Fitting a nanobody to the copper chaperone PCu(A)C

How does a binder grip a surface that is both oily and charged? This site on PCu(A)C, a copper chaperone from Alphaproteobacteria, consists mostly of strands, where methionines and aromatic rings lie among lysines, an arginine and acidic residues. A binder has to cover the nonpolar groups without stranding the polar ones away from water.

The target sequence, possibly one domain of the protein: MFTFTINEMEKVMYIIRNIFILLFFCSSLYAHDYENDSVFIDHPWMKIFENRGAGYFSLKNKSNQDIKIIAAKSNSIKSIEIHNIILENDVMKMRAVKDGITIPSGNTLEFKPKSYHLMFFGIEGMYHKDNMIDVQLIFENNMVIDVKFKVDDVKSSKHDHNH

The starting binder, a 125-residue nanobody: QVQLQESGGGLVQAGGSLRLSCAASGRTSSISAMGWFRKAPGKEREFVAAIDEVQDFTYYADSVKGRFAFSRDNAKNTVYLQMNSLKPEDTAVYYCVANVYDLRDDGKTKESTYWGQGTQVTVSS

The two are predicted to dock like this:
């Protein structure tokens, strides 16, 4: 009697374990992150307006040294710049970050709306929501990380009334 | 080259409302941001509100949050500033502004800023 009950419990435990493992794998398949020994890059995504765009992601420095993101490149985009929006004394400044951004050891830098972001100039080709664009993130120590930016929104003025 | 035409300024009593309009023409597909600045006598020009076209975000100065609403016509090239609960300290010349980014031959960008002529807003007590 106990042998039968124990055998059923073992089967249930195996089923629960396998379901949990499957859910864990499914969760990993839906994750949009990139990782190596030095960095963790979470959820690269972008918006497109005409042939321009803005890119966002989370960048964690996992290393025990400071790192510096200095540039980004893409075969699908003519020019990429690191930009920030700064409000000083009620004056909004949109400016390129010329010398890159240092991320101290263990810190996370957020590229997010209204803050640091990538500006994409001269996006080549036609893209739709959920398409992916390959971008290389470039660091001062010669580290280069290939990521895919997921297109979240595409807008255009469709009609330029100034022919 | 972008031209900006403002309208909608005028005289209004405190607590009243005005709606400013700014129509853009010329190379409007190159506009990356549009917005409003204001200049009151004896003060420096100050930011009021703007939209970043690429990021699709609207920004407000703290002094106008909750009172002013920035909007854009879906036909594009025109932005609006709905100004409610106006105060005498909102009295200023309001300027429409547009930022344009051009991709140069060397792969770098050139930023240009275009200003409208301004429209007077006067709020009386």
């Amino acid at each position: 009697m106990f042998t039968f009950t124990i055998n059923e419990m073992e089967k249930v435990m195996y089923i629960i374990r396998n379901i949990f493992i499957l859910l864990f794998f499914c969760s990993s398949l839906y994750a949009h992150d990139y990782e190596n020994d030095s960095v963790f890059i979470d959820h690269p995504w972008m918006k497109i307006f005409e042939n321009r765009g803005a890119g966002y992601f989370s960048l964690k420095n996992k290393s025990n040294q400071d790192i510096k993101i200095i540039a980004a490149k893409s075969n699908s985009i003519k020019s990429i710049e690191i930009h920030n929006i700064i409000l000083e004394n009620d004056v909004m400044k949109m400016r390129a970050v010329k010398d890159g951004i240092t991320i101290p050891s263990g810190n996370t830098l957020e590229f997010k709306p209204k803050s640091y972001h990538l500006m994409f100039f001269g996006i080549e080709g036609m893209y739709h929501k959920d398409n992916m664009i390959d971008v290389q993130l470039i660091f001062e120590n010669n580290m280069v990380i290939d990521v895919k930016f997921k297109v979240d929104d595409v807008k255009s003025s469709k009609h330029d009334h100034n022919h | 080259q972008v031209q900006l035409q403002e309208s909608g300024g005028g005289l209004v009593q405190a607590g009243g409302s005005l709606r400013l309009s700014c129509a853009a023409s010329g190379r409007t597909s190159s506009i990356s941001a549009m917005g409003w600045f204001r200049k009151a006598p004896g003060k420096e020009r100050e930011f009021v509100a703007a939209i970043d076209e690429v990021q699709d975000f609207t920004y407000y100065a703290d002094s106008v949050k909750g009172r002013f609403a920035f909007s854009r016509d879906n036909a594009k090239n025109t932005v609006y500033l709905q100004m409610n609960s106006l105060k005498p300290e909102d009295t200023a010349v309001y300027y429409c502004v547009a930022n344009v980014y051009d991709l140069r031959d060397d792969g770098k960008t050139k930023e240009s800023t275009y200003w409208g002529q301004g429209t007077q807003v006067t709020v009386s007590s």

All structures and binding changes here come from a computational model that judges predicted interfaces, and none is measured. Numbering runs sequentially along each chain and follows no antibody scheme. Every substitution is in the binder, in its framework or its CDR loops. Each variant is made from, and compared with, the best design so far, called the template.

1. Gln55 in CDR2 lies against target Ala54, Tyr56 and His117, hydrogen-bonds to the last two, and makes a backbone hydrogen bond with target Lys47. Does Gln55Pro help or harm binding? Result: It greatly harms predicted binding. The model cannot place this variant with confidence. Proline lacks both a polar side chain and a backbone NH, and it restricts the loop's shape, so it probably disrupts this network.

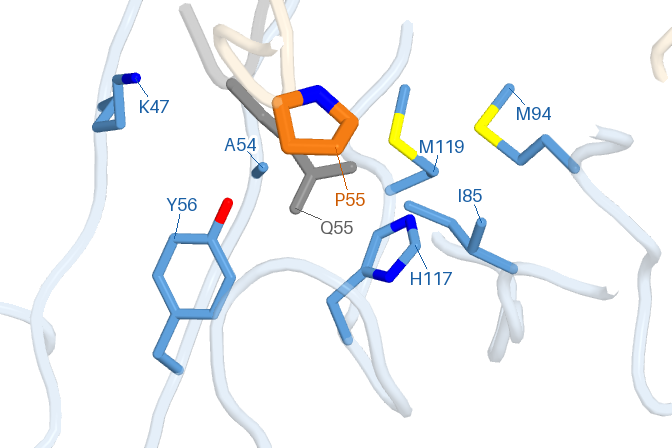
Gln55Pro near target Lys47, Tyr56 and His117, with the old side chain gray, the new one orange and target residues blue. Here and below, any dashes link polar atoms that lie close in one sampled model; only those that persist from model to model count as bonds in the text.

2. Thr58 in CDR2 only grazes target Lys114. Would swapping the template for the Thr58Ile variant improve binding? Result: No, it is predicted to be a lateral move, and the template stays. Ile58 merely brushes target Asn162. Elsewhere, binder Asn74 reaches target Ser157 and binder Gln55 leaves target Ala54. Position 58 seems too peripheral to matter much.

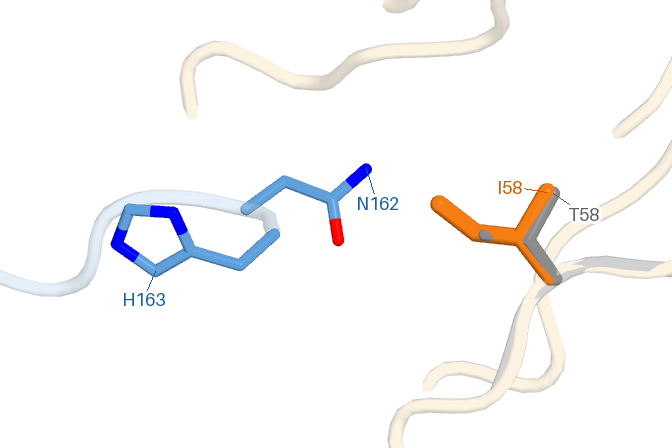
Thr58Ile with target Asn162 and His163.

3. Gln55 has its hydrogen bonds to target Lys47, Tyr56 and His117, while nearby Phe57 rests on target Pro113 and Lys114. What is the expected effect of Gln55Glu with Phe57Val? Result: They are expected to diminish binding. Glu55 loses the hydrogen bond to His117 and the contact with target Ala54, and the smaller Val57 reaches only Lys114. Either loss could be responsible.

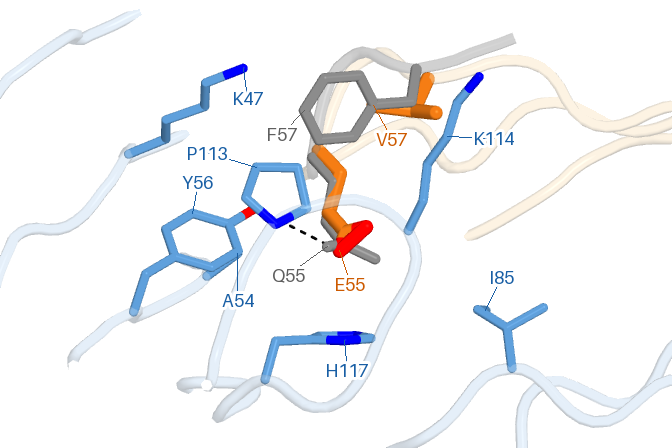
Gln55Glu and Phe57Val with target Tyr56, Pro113, Lys114 and His117.

4. Asn99 in CDR3 is just within reach of target Met94. Does Asn99His help or harm? Result: Neither, really, in the prediction, so it is set aside. His99 finds no lasting partner on the target, and apparently the asparagine has little to lose.

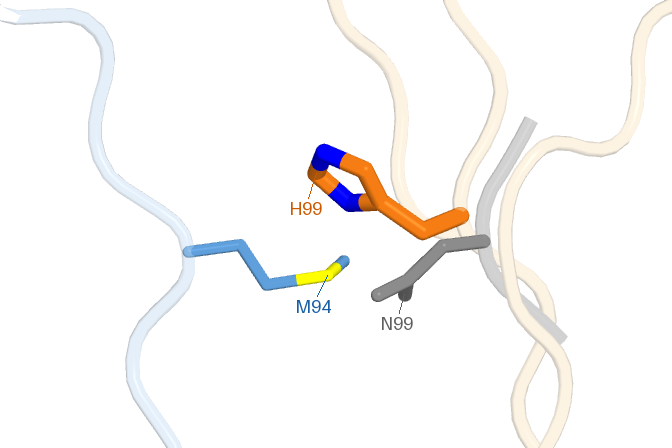
Asn99His with target Met94.

5. Leu103 in CDR3 leans on target Lys78. Would the Leu103Tyr variant be an improvement? Result: No, it is a predicted setback. Tyr103 keeps Lys78 and adds target Ser79, so the contacts do not explain the decline. Perhaps leucine fits the lysine's hydrocarbon stem better than a bulky, rigid ring does.

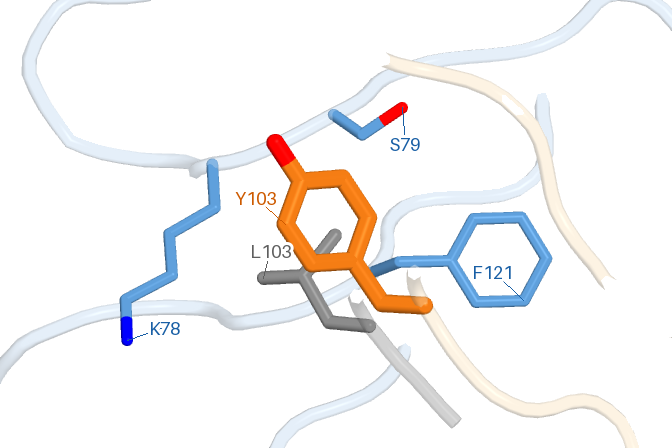
Leu103Tyr with target Lys78, Ser79 and Phe121.

6. Thr58 and Asn99 make only glancing contact with target Lys114 and Met94, respectively. What should we expect from Thr58Ser with Asn99Ser? Result: Essentially no effect on binding is expected, and neither is kept. Ser58 has no steady partner, while Ser99 hydrogen-bonds to the backbone of target Met92. That gain may be offset as binder Phe47 leaves Met92 and binder Ser30 loses its backbone bond to target Arg52.

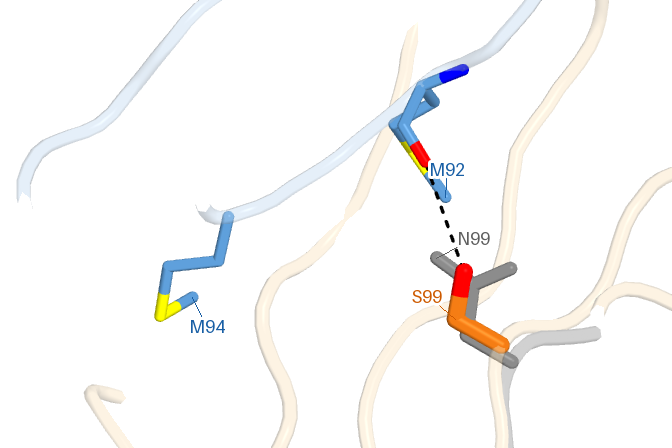
Asn99Ser with target Met92 and Met94.

7. Glu53 in CDR2 sits against target Phe49, and Gln55 hydrogen-bonds to target Tyr56 and His117. Do Glu53Leu and Gln55Leu together help or harm? Result: They harm predicted binding. Leu53 still meets Phe49. Leu55 retains the backbone bond to target Lys47 and touches target Ile85, Met94 and His117, but its side chain cannot hydrogen-bond. The binder shifts, and its Tyr101 leaves target His83. The lost polar bonds are a plausible cause, though the pair cannot be separated here.

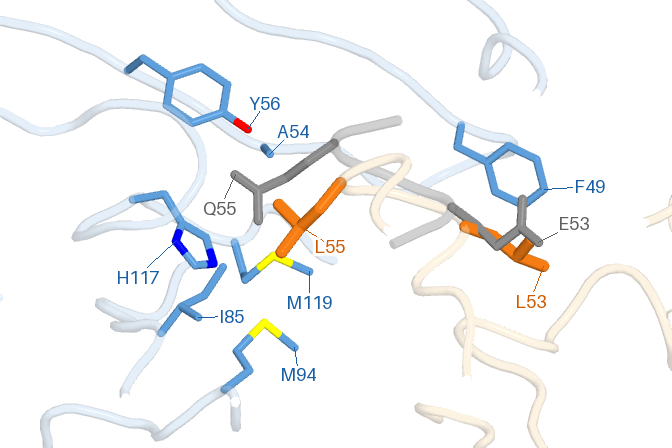
Gln55Leu and Glu53Leu with target Phe49, Tyr56, Ile85, Met94 and His117.

8. Val54 in CDR2 nestles among target Phe49, Arg52, Gly53, Ala54 and Met119, whereas Glu111 in CDR3 hardly reaches target Met94. Would a variant with Val54Ser and Glu111Ile improve on the template? Result: No, it is a large predicted setback, with no reliable binding arrangement. Putting a small polar group in valine's snug place is the likelier cause, but Ile111 may contribute.

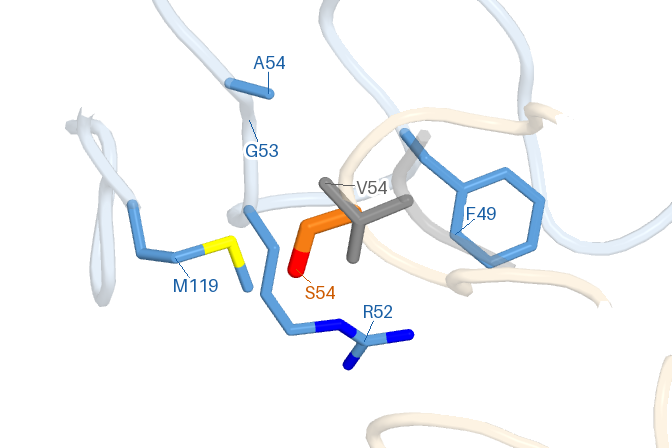
Val54Ser with target Phe49, Arg52, Gly53, Ala54 and Met119.

9. Gly107 in CDR3 makes a backbone hydrogen bond with target Ser79. What is the expected effect of Gly107Asp? Result: Binding is expected to stay about the same, so glycine remains. Asp107 preserves the bond and touches target Lys78 without forming a salt bridge. Binder Phe37 and Phe47 also gain contacts, with target Met92 and Leu87. The bond probably survives because it needs no particular side chain.

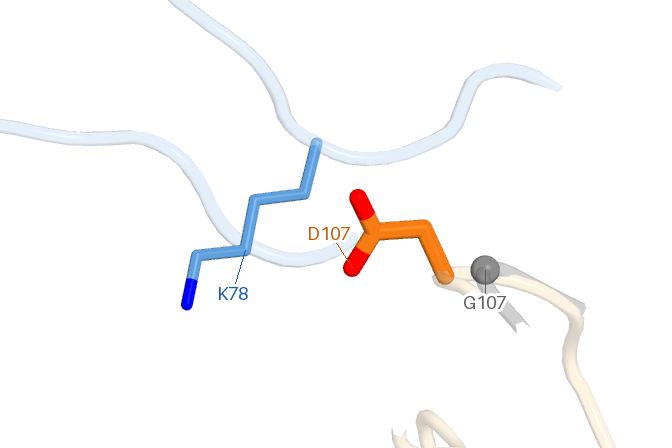
Gly107Asp with target Lys78.

10. Glu53 holds its charged side chain against the ring of target Phe49. Does Glu53Ile help or harm? Result: It helps predicted binding, and this variant becomes the template. Ile53 touches the same ring, and hydrocarbon probably suits that partner better than a carboxylate, which is costly to shield from water. Binder Asp56 also moves away from the like-charged target Asp153, but that happens without benefit in variants 3 and 9.

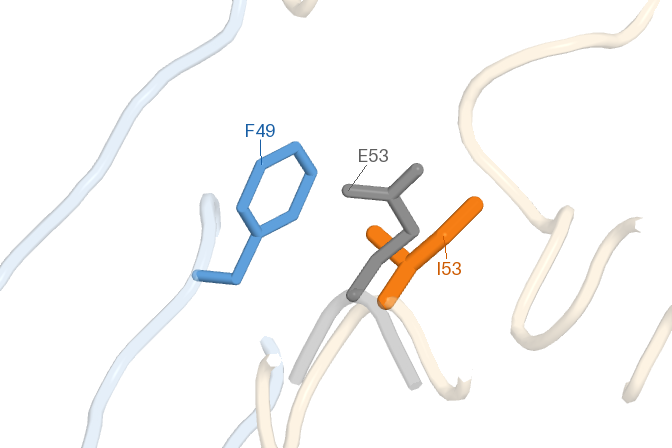
Glu53Ile with target Phe49.

11. Ile31 in CDR1 makes a backbone hydrogen bond with target Arg52, and Val54 now contacts target Arg52, Gly53, Ala54 and Met119. Would Ile31Asp with Val54Phe be an improvement? Result: No, predicted binding falls sharply. Asp31 trades its bond for contact with target Phe49. Phe54 reaches more residues, including target Lys47 and Tyr56, but the binder shifts and its Gln55 loses the hydrogen bonds to both. The ring may be too large for this spot, although Asp31 could share the blame.

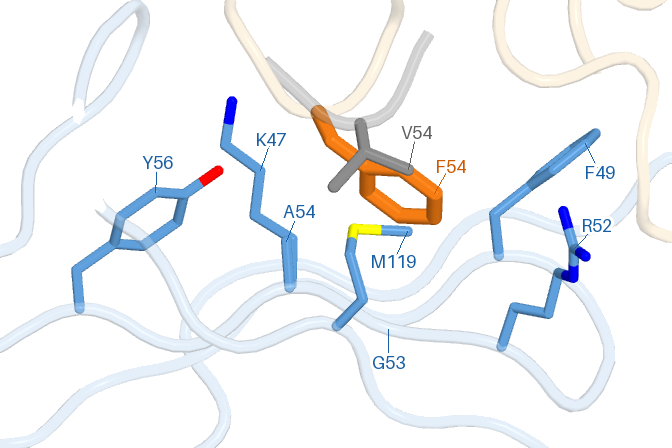
Val54Phe, with the old binder laid onto the new pose, near target Lys47, Phe49, Arg52 and Tyr56.

12. In the template carrying Ile53, Thr58 still only skims target Lys114. What is the expected effect of Thr58Ile in this setting? Result: No real effect is expected, and threonine stays. Ile58 skims the same lysine, again suggesting that this position contributes little.

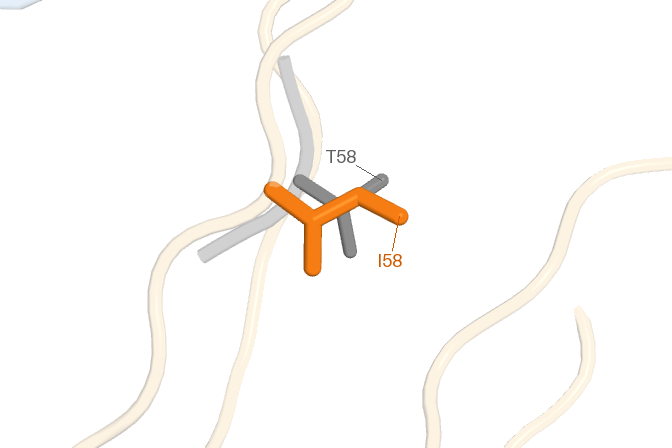
Thr58Ile, with no target residue close enough to be drawn.

13. Ile31 has its backbone bond to target Arg52, and Asp52 in CDR2 makes faint contact with target Met94. Do Ile31Leu and Asp52Phe help or harm? Result: They help predicted binding, and both enter the template. Leu31 keeps the bond, while Phe52 spreads across target Ile85, Met92, Lys93 and Met94. The binder shifts, bringing its Phe47 from Met92 to target Val91 and its Phe57 onto Ile85, while its Gln55 lets go of target Tyr56. Covering a largely nonpolar patch with a ring is the likely benefit, though the substitutions come as a pair.

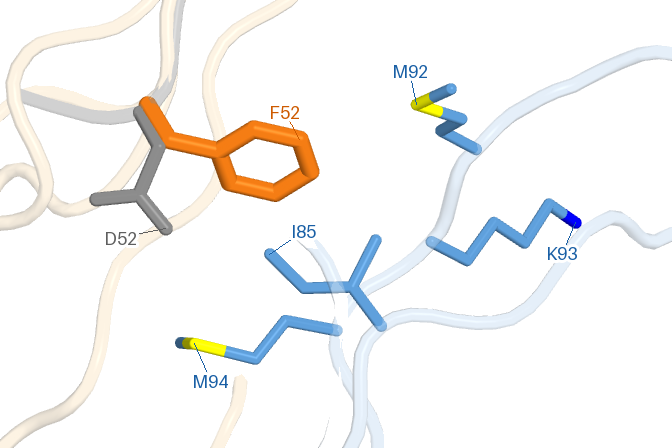
Asp52Phe with target Ile85, Met92, Lys93 and Met94.

14. Leu31 bonds through its backbone to target Arg52, and Ile53 rests on target Phe49. Would swapping to Leu31Ile with Ile53Leu improve binding? Result: No, the model sees a lateral change, and the template stands. Both contacts persist, so either isomer seems to serve at each position. This also points toward Phe52 as the source of the gain in variant 13, and Leu55 as the trouble in variant 7.

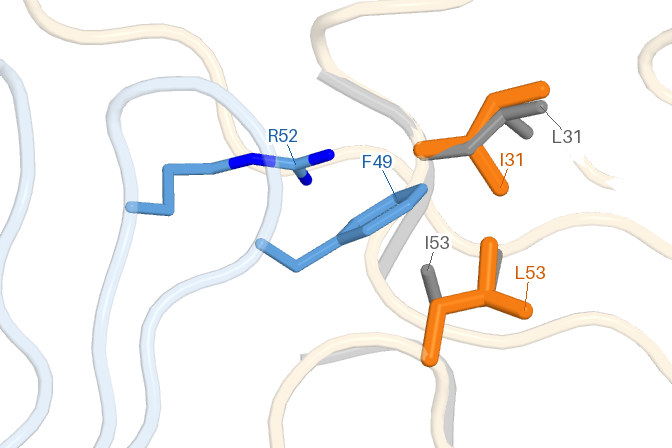
Leu31Ile and Ile53Leu with target Phe49 and Arg52.

15. Val54 fits against target Arg52, Gly53, Ala54 and Met119. What is the expected effect of Val54Met? Result: It is expected to diminish binding greatly. Met54 retains the other partners but loses Ala54. Since methionine is also nonpolar, shape seems to matter, and a long, flexible chain may fit poorly where a short, branched one sits well.

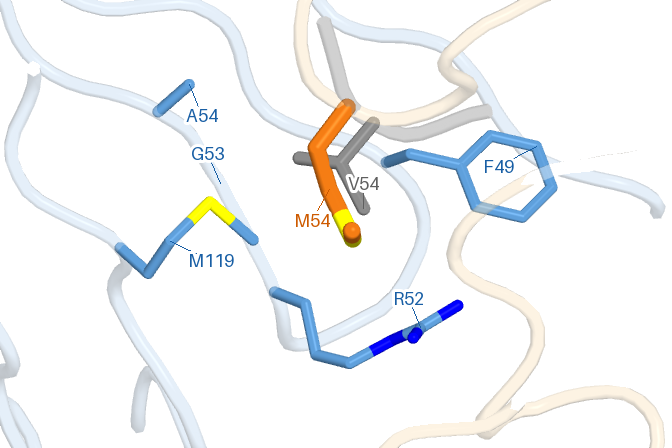
Val54Met with target Arg52, Gly53, Ala54 and Met119.

16. Phe52 covers target Ile85, Met92, Lys93 and Met94. Does Phe52Ile help or harm? Result: It severely harms predicted binding. Ile52 misses Lys93, and the binder shifts, with its Phe47 leaving target Val91, its Phe57 leaving Ile85 and its Val54 leaving target Arg52. New contacts elsewhere do not compensate. The patch appears to need the breadth of a flat ring as well as nonpolar character.

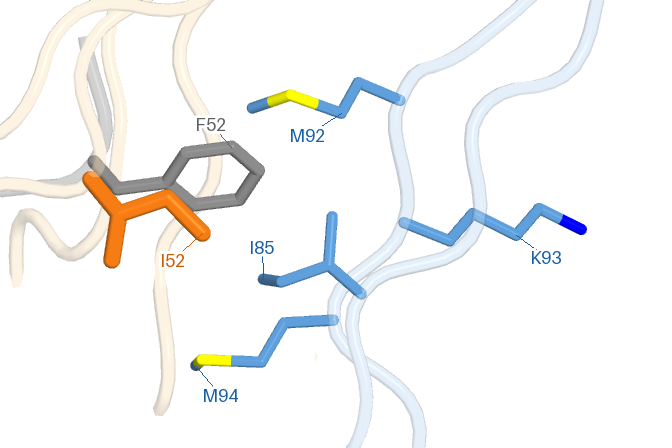
Phe52Ile with target Ile85, Met92, Lys93 and Met94.

17. Val54 lies beside the positively charged target Arg52, as well as target Gly53, Ala54 and Met119. Would the Val54Glu variant improve on the template? Result: No, it is a major predicted setback. Glu54 forms a salt bridge with Arg52 but loses Ala54, and binder Ser30 loses its backbone bond to the arginine. The salt bridge probably cannot repay the cost of fitting a longer, charged group into this tight space.

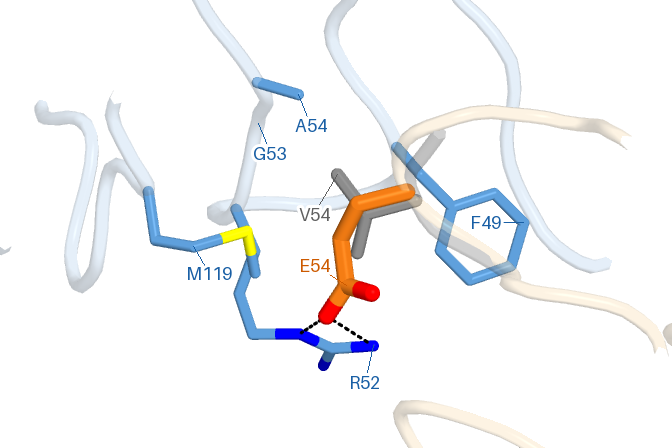
Val54Glu with target Arg52, Gly53, Ala54 and Met119.

The best design overall is variant 13, which carries Ile31Leu, Asp52Phe and Glu53Ile. It is predicted to bind far better than the starting nanobody, and the model is confident of its interface.

The final sequence: QVQLQESGGGLVQAGGSLRLSCAASGRTSSLSAMGWFRKAPGKEREFVAAIFIVQDFTYYADSVKGRFAFSRDNAKNTVYLQMNSLKPEDTAVYYCVANVYDLRDDGKTKESTYWGQGTQVTVSS

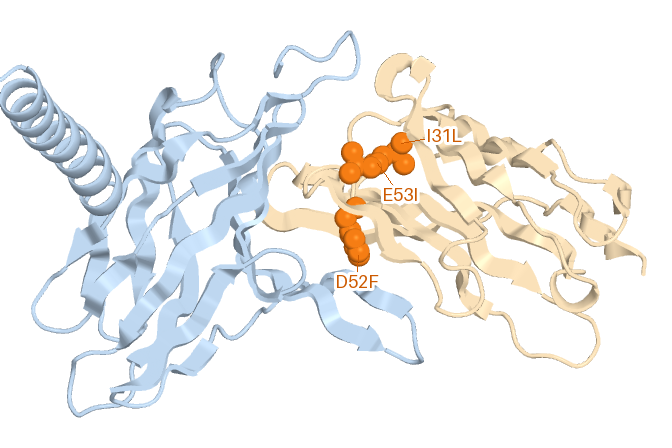
The whole final complex, with the target pale blue, the binder pale orange and the side chains that differ from the start as orange spheres.

So what does this target want? The predictions favor a nonpolar core in CDR2: phenylalanine at binder position 52 over target Ile85, Met92 and Met94, isoleucine or leucine at 53 against target Phe49, and compact valine at 54 beside target Gly53, Ala54 and Met119. At binder position 55 they favor glutamine, which hydrogen-bonds to target His117, although only the proline replacement is tested alone.

Around this core, the modelled CDR1 makes backbone hydrogen bonds with target Arg52, and binder Asp56 forms a salt bridge with target Lys155. In CDR3, Tyr101, Leu103 and Thr109 gather around target Phe121, with leucine preferred to tyrosine at 103. Binder positions 58, 99 and 107 tolerate the substitutions tried but offer no clear gain.

The predictions argue against proline at binder position 55, an acid at 53, trading the ring at 52 for a smaller branched chain, and longer or charged side chains at 54. They also caution that an added contact, even a salt bridge, is worth little when the side chain fits its surroundings poorly.